The target is a bacterial nuclease.

Target sequence: MNEKHIEKKLREAVRGMGGIAAKFVSPGWDGVPDRLLLFSGGKAAFVEVKKPGGKLKPLQQKRKRQLEALGFKVYVLDGIEQIGGILDDIQTT

Starting minibinder: MSEEEKELRKRIKQARAEAKELITKVASIYKKSGKGGDDEEEEKAIEELHKAITELLELRPELEEAS

A model of the two together, with the target as the first chain:
Amino acid sequence: MNEKHIEKKLREAVRGMGGIAAKFVSPGWDGVPDRLLLFSGGKAAFVEVKKPGGKLKPLQQKRKRQLEALGFKVYVLDGIEQIGGILDDIQTT
Amino acid sequence: MSEEEKELRKRIKQARAEAKELITKVASIYKKSGKGGDDEEEEKAIEELHKAITELLELRPELEEAS
């Protein structure tokens, strides 16, 4: 299973809940998470999709901390089994 | 607290409020369109949201340097 397949499963699950899994682009800010999830009620979260066993690079870790300090939730997703828990966590907070 | 720090905190507060409003706007646009075929309004709102979040990323380090 590769990163693209995991990303597709994430997009499908988000869409099934009525949300948007948009690509996030921030020129000049390397290492930001690839995906921005948006739901009704003003709920949002960032997701960095990795191949199985993949880890955040140092710059990605820094970006995650910066976004979390701003009040955004940031998740690392490296397996399709994690998607449900991430989506539940977003909805309950 | 310096006047520079007070100004930066105000700007951050405003940018966070704008980002939250944009998140709500994008979700509302998507819901109205349903299946999302023609998404020009949605794409524009997402671009505005990207800019708002980018501004927040730029402002936080400035506040830390000013404080």

Every structure and every verdict on binding here was computed, and none was measured.

The first variant, K13R in the binder's first helix, was predicted to bind about as well as the starting design. That design had no reliable placement on the nuclease, and the new arginine found no lasting partner there. Trading one long, positive side chain for another changed little, so the starting sequence remained the baseline.

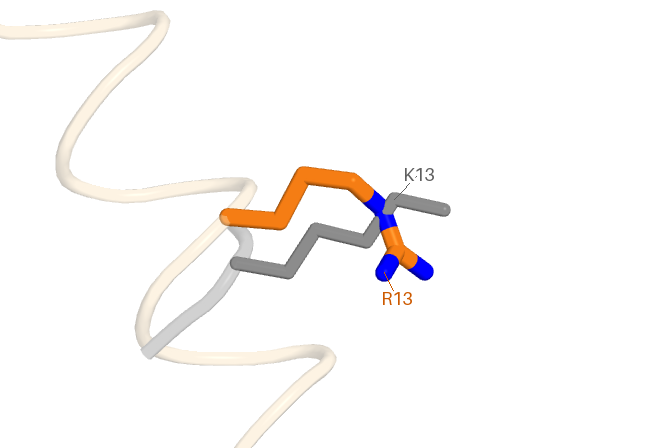
K13R, with no target residue near enough to draw; close-ups show the old side chain in gray, the new one in orange and target residues in blue. The close-ups each come from a single predicted structure, whose polar contacts are dashed; the description keeps to bonds found in a majority of the models.

L57F, in the second helix, was expected to hurt. Phenylalanine keeps the position hydrophobic but is larger and more rigid than leucine. The binder could not be placed with confidence either before or after the mutation, so there were no dependable contacts to explain the decline. Leucine stayed.

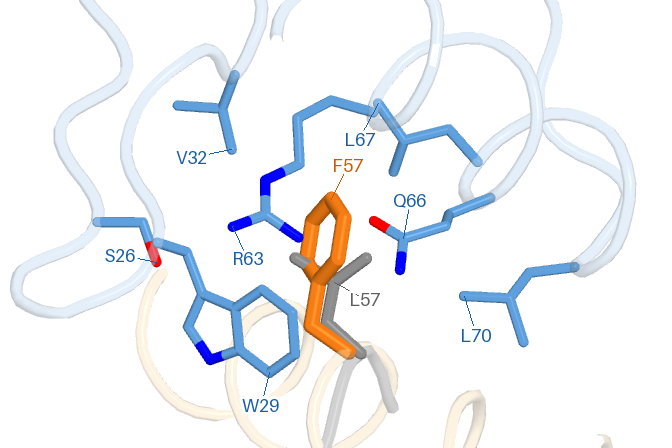
L57F with target residues S26, W29, V32, R63, Q66, L67 and L70.

With P61Q, farther along the same helix, the design was predicted to bind far better. An uncertain placement gave way to a defined one, in which the binder's Q61 lay against the target's W29 and hydrogen-bonded to the target's Q66. Proline has no polar group for such a bond, and it also lacks the backbone NH that a helix needs to continue smoothly. Removing it may therefore have steadied the end of the helix as well as supplying a useful amide. This variant became the baseline.

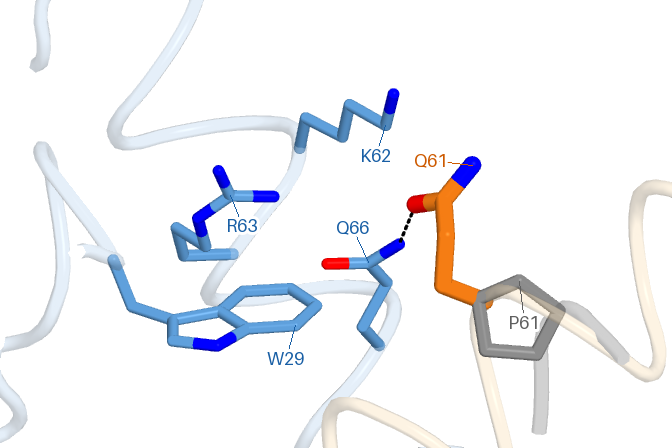
P61Q with target residues W29, K62, R63 and Q66.

I46M, also in the second helix, made no real difference to predicted binding. Isoleucine had only grazed A22 on a strand of the target, whereas the longer, more flexible methionine rested against both A22 and the target's L38. The site appeared to accept either hydrophobic shape without rewarding the extra reach, and the mutation was not kept.

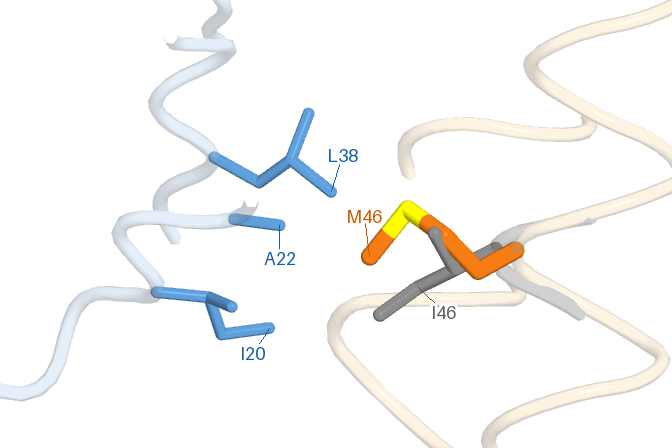
I46M with target residues I20, A22 and L38.

Next came H50E, which was expected neither to help nor to hurt. The binder's histidine had hydrogen-bonded to the backbone of the target's K23 and V25 while leaning on F24 and V25. Glutamate gave up the bond to K23 but preserved the rest, which may be why a new negative charge was tolerated. The baseline kept H50.

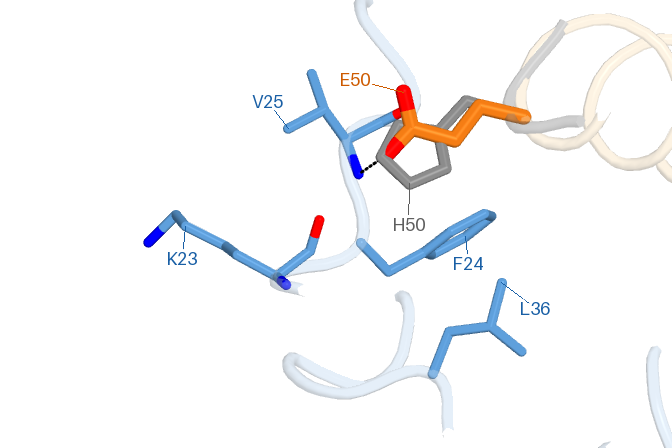
H50E with target residues K23, F24, V25 and L36.

The I53Y variant was predicted to bind far worse. In the baseline, this second-helix isoleucine nestled among the target's aromatic F24, F46 and F72. With tyrosine in its place, the binder no longer had a well-defined position on the target. A likely reading is that the pocket had no room for another ring, and no good partner for a buried hydroxyl. The mutation was discarded.

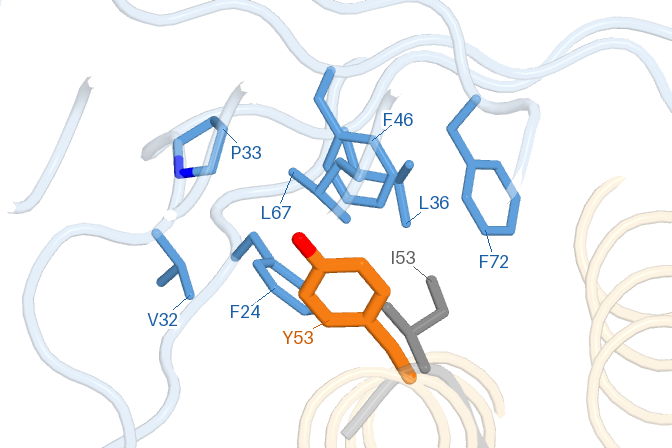
I53Y with target residues F24, V32, P33, L36, F46, L67 and F72.

R60Q left predicted binding about where it was. From the second helix, the binder's arginine had lain along Q66, A69 and L70 on a helix of the target. The shorter, neutral glutamine still reached Q66 and L70, suggesting that neither the positive charge nor the contact with A69 was essential. Arginine was retained.

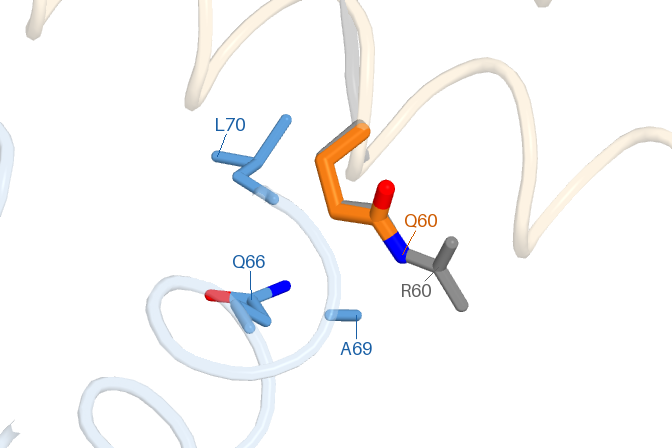
R60Q with target residues Q66, A69 and L70.

Back in the first helix, T24I was expected to have little effect. Threonine had just brushed G42 in a target loop, and isoleucine settled against it more fully. Glycine has no side chain to interlock with, so the added hydrophobic bulk probably had little to gain. The baseline did not change.

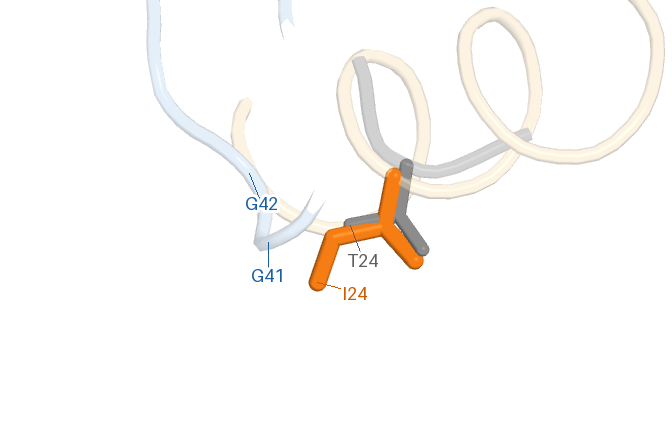
T24I with target residues G41 and G42.

A27M, about a turn farther along that helix, was expected to help. The small alanine had made only glancing contact with the target's F39 and S40. Methionine stretched across to the target's I20, L38 and F39, and the binder's K31 also picked up a hydrogen bond to the target's S40. The long, nonpolar side chain plausibly covered a hydrophobic patch that alanine had left underused. The mutation joined P61Q in the new baseline.

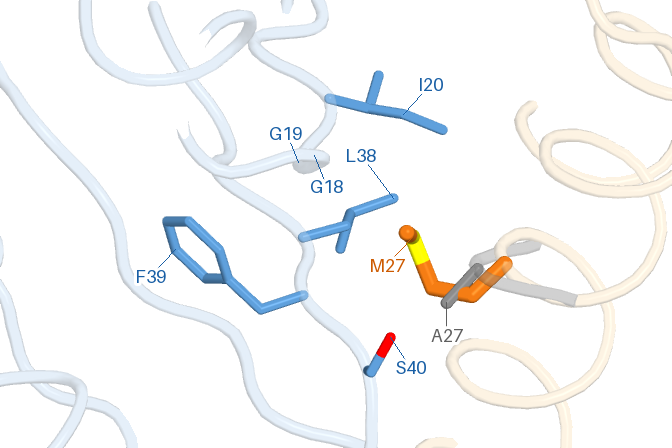
A27M with target residues G18, G19, I20, L38, F39 and S40.

The D39S variant was predicted to bind much like that baseline. The binder's position 39 lay in the loop between its helices, and neither aspartate nor serine had any persistent contact with the nuclease. Removing a negative charge there had no evident consequence, and the mutation was not adopted.

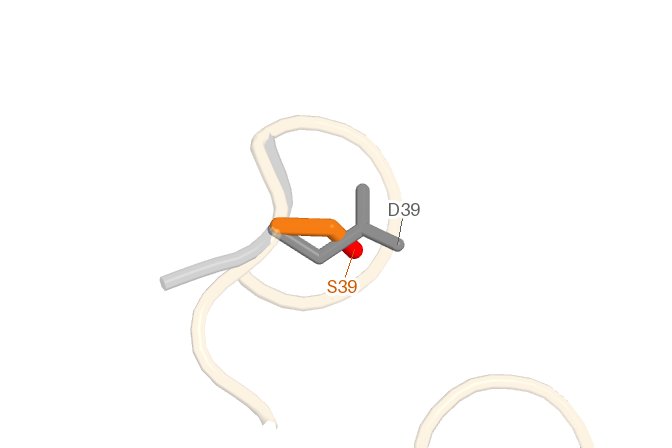
D39S, with no target residue near enough to draw.

E58F, in the second helix, brought no clear change in predicted binding. The binder's glutamate had rested against the target's W29, but phenylalanine only skimmed it. Aromatic rings can pack well together, provided that distance and angle allow it, and here they apparently did not. E58 stayed in place.

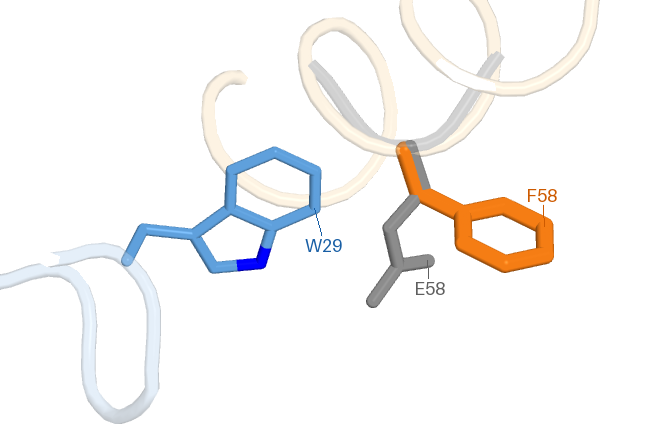
E58F with target residue W29.

R60Q was then tried on the baseline that included M27, and its predicted effect was again neutral. As before, glutamine held on to the target's Q66 and L70 and let go of A69. The repeat supported the idea that this position served mainly as a surface to pack against, a job either side chain could do. The baseline continued with arginine.

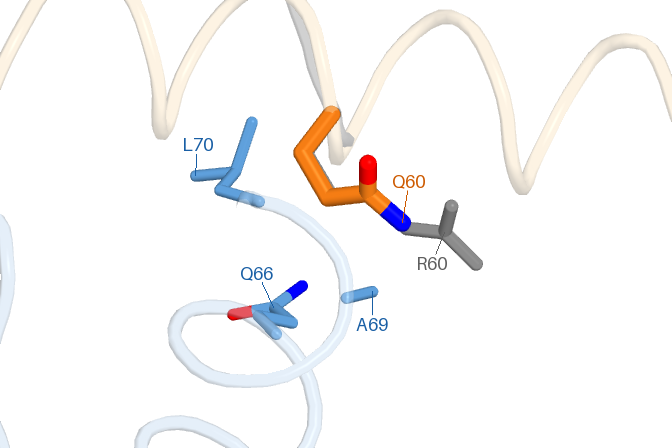
R60Q in the M27 background, with target residues Q66, A69 and L70.

With Y30H, in the first helix, the binder was predicted to do about equally well. Both rings sat against the target's I20, although the variant lost the hydrogen bond from the binder's K31 to the target's S40. A smaller, more polar ring thus seemed adequate. The result also hinted that A27M had owed its gain more to packing than to that bond. Tyrosine was kept.

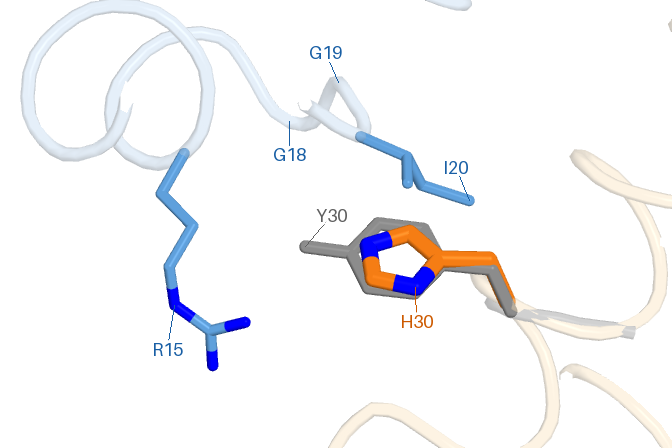
Y30H with target residues R15, G18, G19 and I20.

T24H was not expected to shift binding either way. Where the binder's threonine had scarcely met the target's G42, histidine lay against both G41 and G42. As with isoleucine at this position, closer contact with the glycine loop earned no clear benefit, and the mutation was set aside.

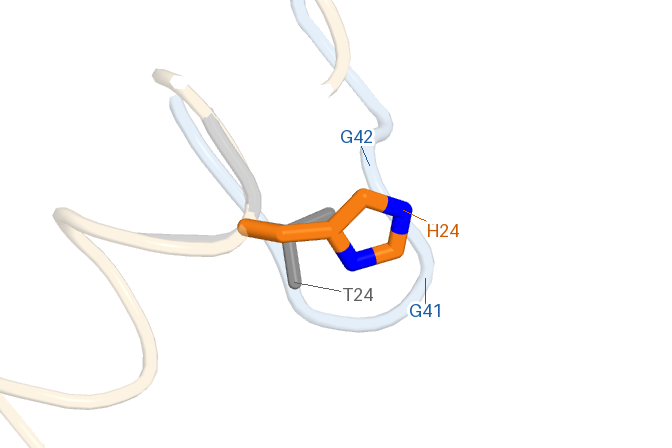
T24H with target residues G41 and G42.

For H50K, predicted binding was level with the baseline. Lysine preserved the hydrogen bond to the backbone of the target's K23 and the packing against F24, but lost touch with V25. The binder's I53 also slipped away from the target's F72. Histidine, glutamate and lysine had now performed alike here, so what mattered may have been lying against F24 and bonding to nearby backbone, whatever the charge. H50 remained.

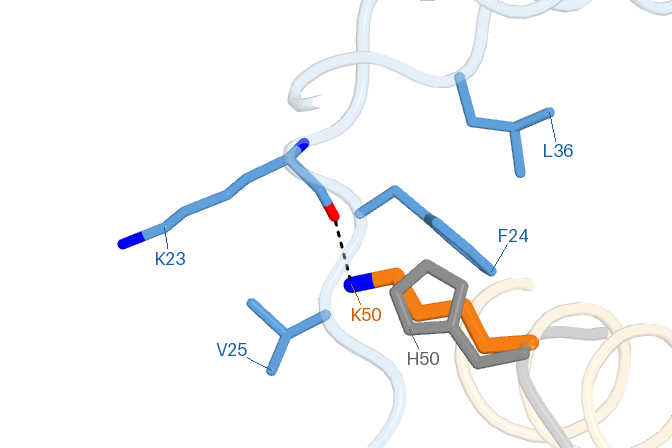
H50K with target residues K23, F24, V25 and L36.

V26F, in the first helix, was predicted to bind neither better nor worse. Valine had touched the target's L38, and the larger ring reached I20 as well, while other contacts were reshuffled. The binder's M27 lost the target's I20, its I53 lost F72, and its R16 moved from packing against L70 to packing against F72. Its T24 gained a hydrogen bond to the backbone of the target's G42. Gains and losses seemed to cancel, and valine stayed.

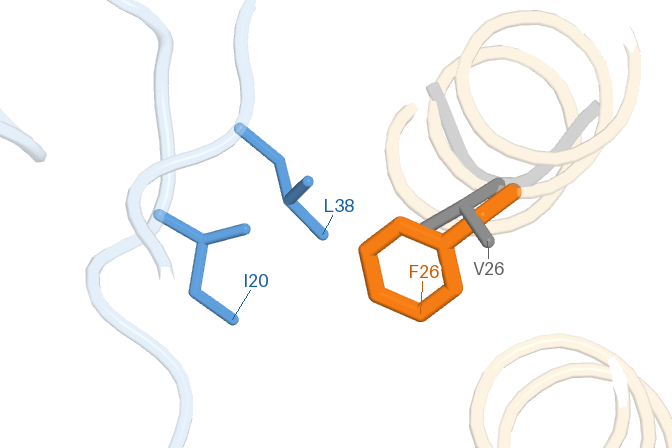
V26F with target residues I20 and L38.

L57E was expected to hurt badly. In the baseline, this second-helix leucine lay against the target's hydrophobic W29 and L67. Glutamate still touched W29, but exchanged L67 for packing and a hydrogen bond with the target's Q66. Its neighbors suffered too: the binder's L56, E58 and R60 lost their packing against the target's F72, W29 and Q66, respectively. Putting a charge on a greasy surface probably cost much more than the new bond returned. Together with the earlier decline for phenylalanine, this suggested that both shape and nonpolar character mattered, and leucine was retained.

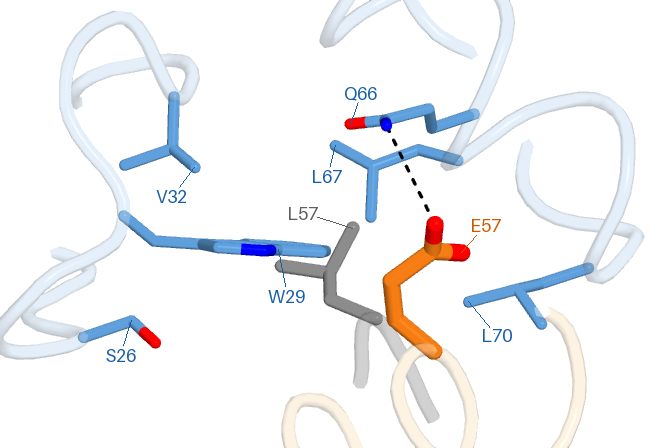
L57E with target residues S26, W29, V32, Q66, L67 and L70.

The Q61N variant was predicted to bind about as well as the baseline. Although shorter, asparagine reproduced glutamine's packing on the target's W29 and its hydrogen bond to Q66. The binder's E64 gained a salt bridge to the target's R65 and packed against Q66, but the binder's R60 also came close to R65, a like charge that may have offset the benefit. Either amide appeared to suit the position, and Q61 was kept.

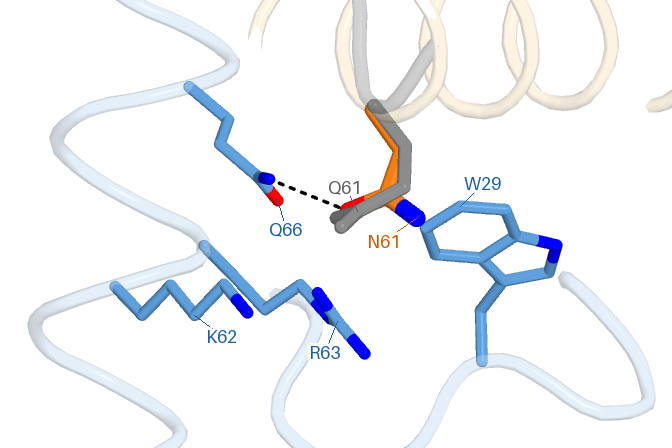
Q61N with target residues W29, K62, R63 and Q66.

E64D, near the end of the second helix, was expected to leave binding essentially unchanged. The binder's glutamate had hydrogen-bonded to the target's Q66, which the shorter aspartate could barely reach. That bond at the edge of the interface seemed to contribute little, and the mutation was not carried forward.

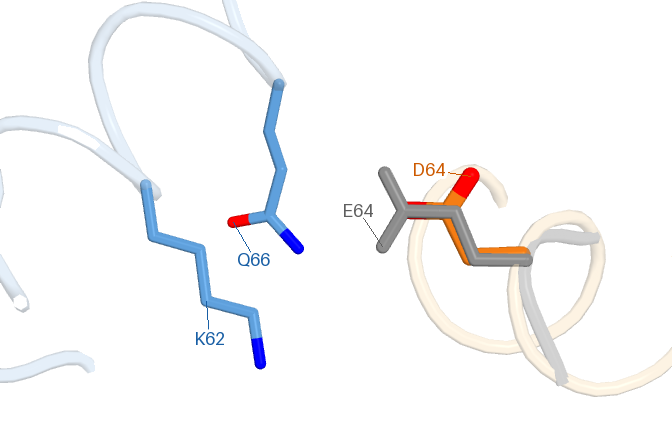
E64D with target residues K62 and Q66.

The best design overall carried P61Q and A27M. It had a confidently modelled interface and was predicted to bind far better than the starting design.

Final sequence: MSEEEKELRKRIKQARAEAKELITKVMSIYKKSGKGGDDEEEEKAIEELHKAITELLELRQELEEAS

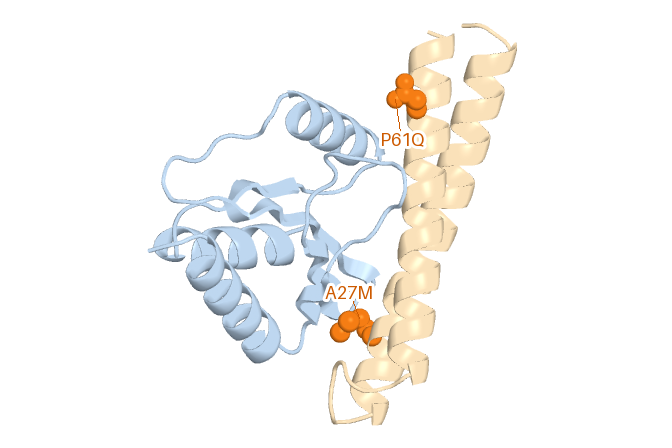
The whole final complex, with the target in pale blue, the binder in pale orange and the side chains that differ from the start as orange spheres.

For this nuclease, the predictions favored two helices covering a largely hydrophobic surface. On the binder's second helix, I53 fitted among the target's F24, L36, F46 and F72, and L57 met W29 and L67. Both positions seemed to need medium-sized aliphatic side chains. The binder's L49 and L56 extended that surface in the model, though neither was varied. At binder position 61, the predictions favored an amide, glutamine or asparagine, able to lie against the target's W29 and bond to Q66.

On the first helix, they favored a long, flexible, nonpolar side chain at position 27 to cover the target's I20, L38 and F39, with the binder's I23, V26 and Y30 packing nearby. Binder position 50 accepted varied polar residues that lay against the target's F24 and bonded to neighboring backbone, and position 60 worked with or without a charge.

The choices the predictions argued against were proline at binder position 61, tyrosine at 53, and glutamate or, on less certain structural evidence, phenylalanine at 57. Larger side chains at 24, 26, 46 and 58 brought no expected gain. Added bulk was rewarded only where a small residue had left hydrophobic target surface within reach.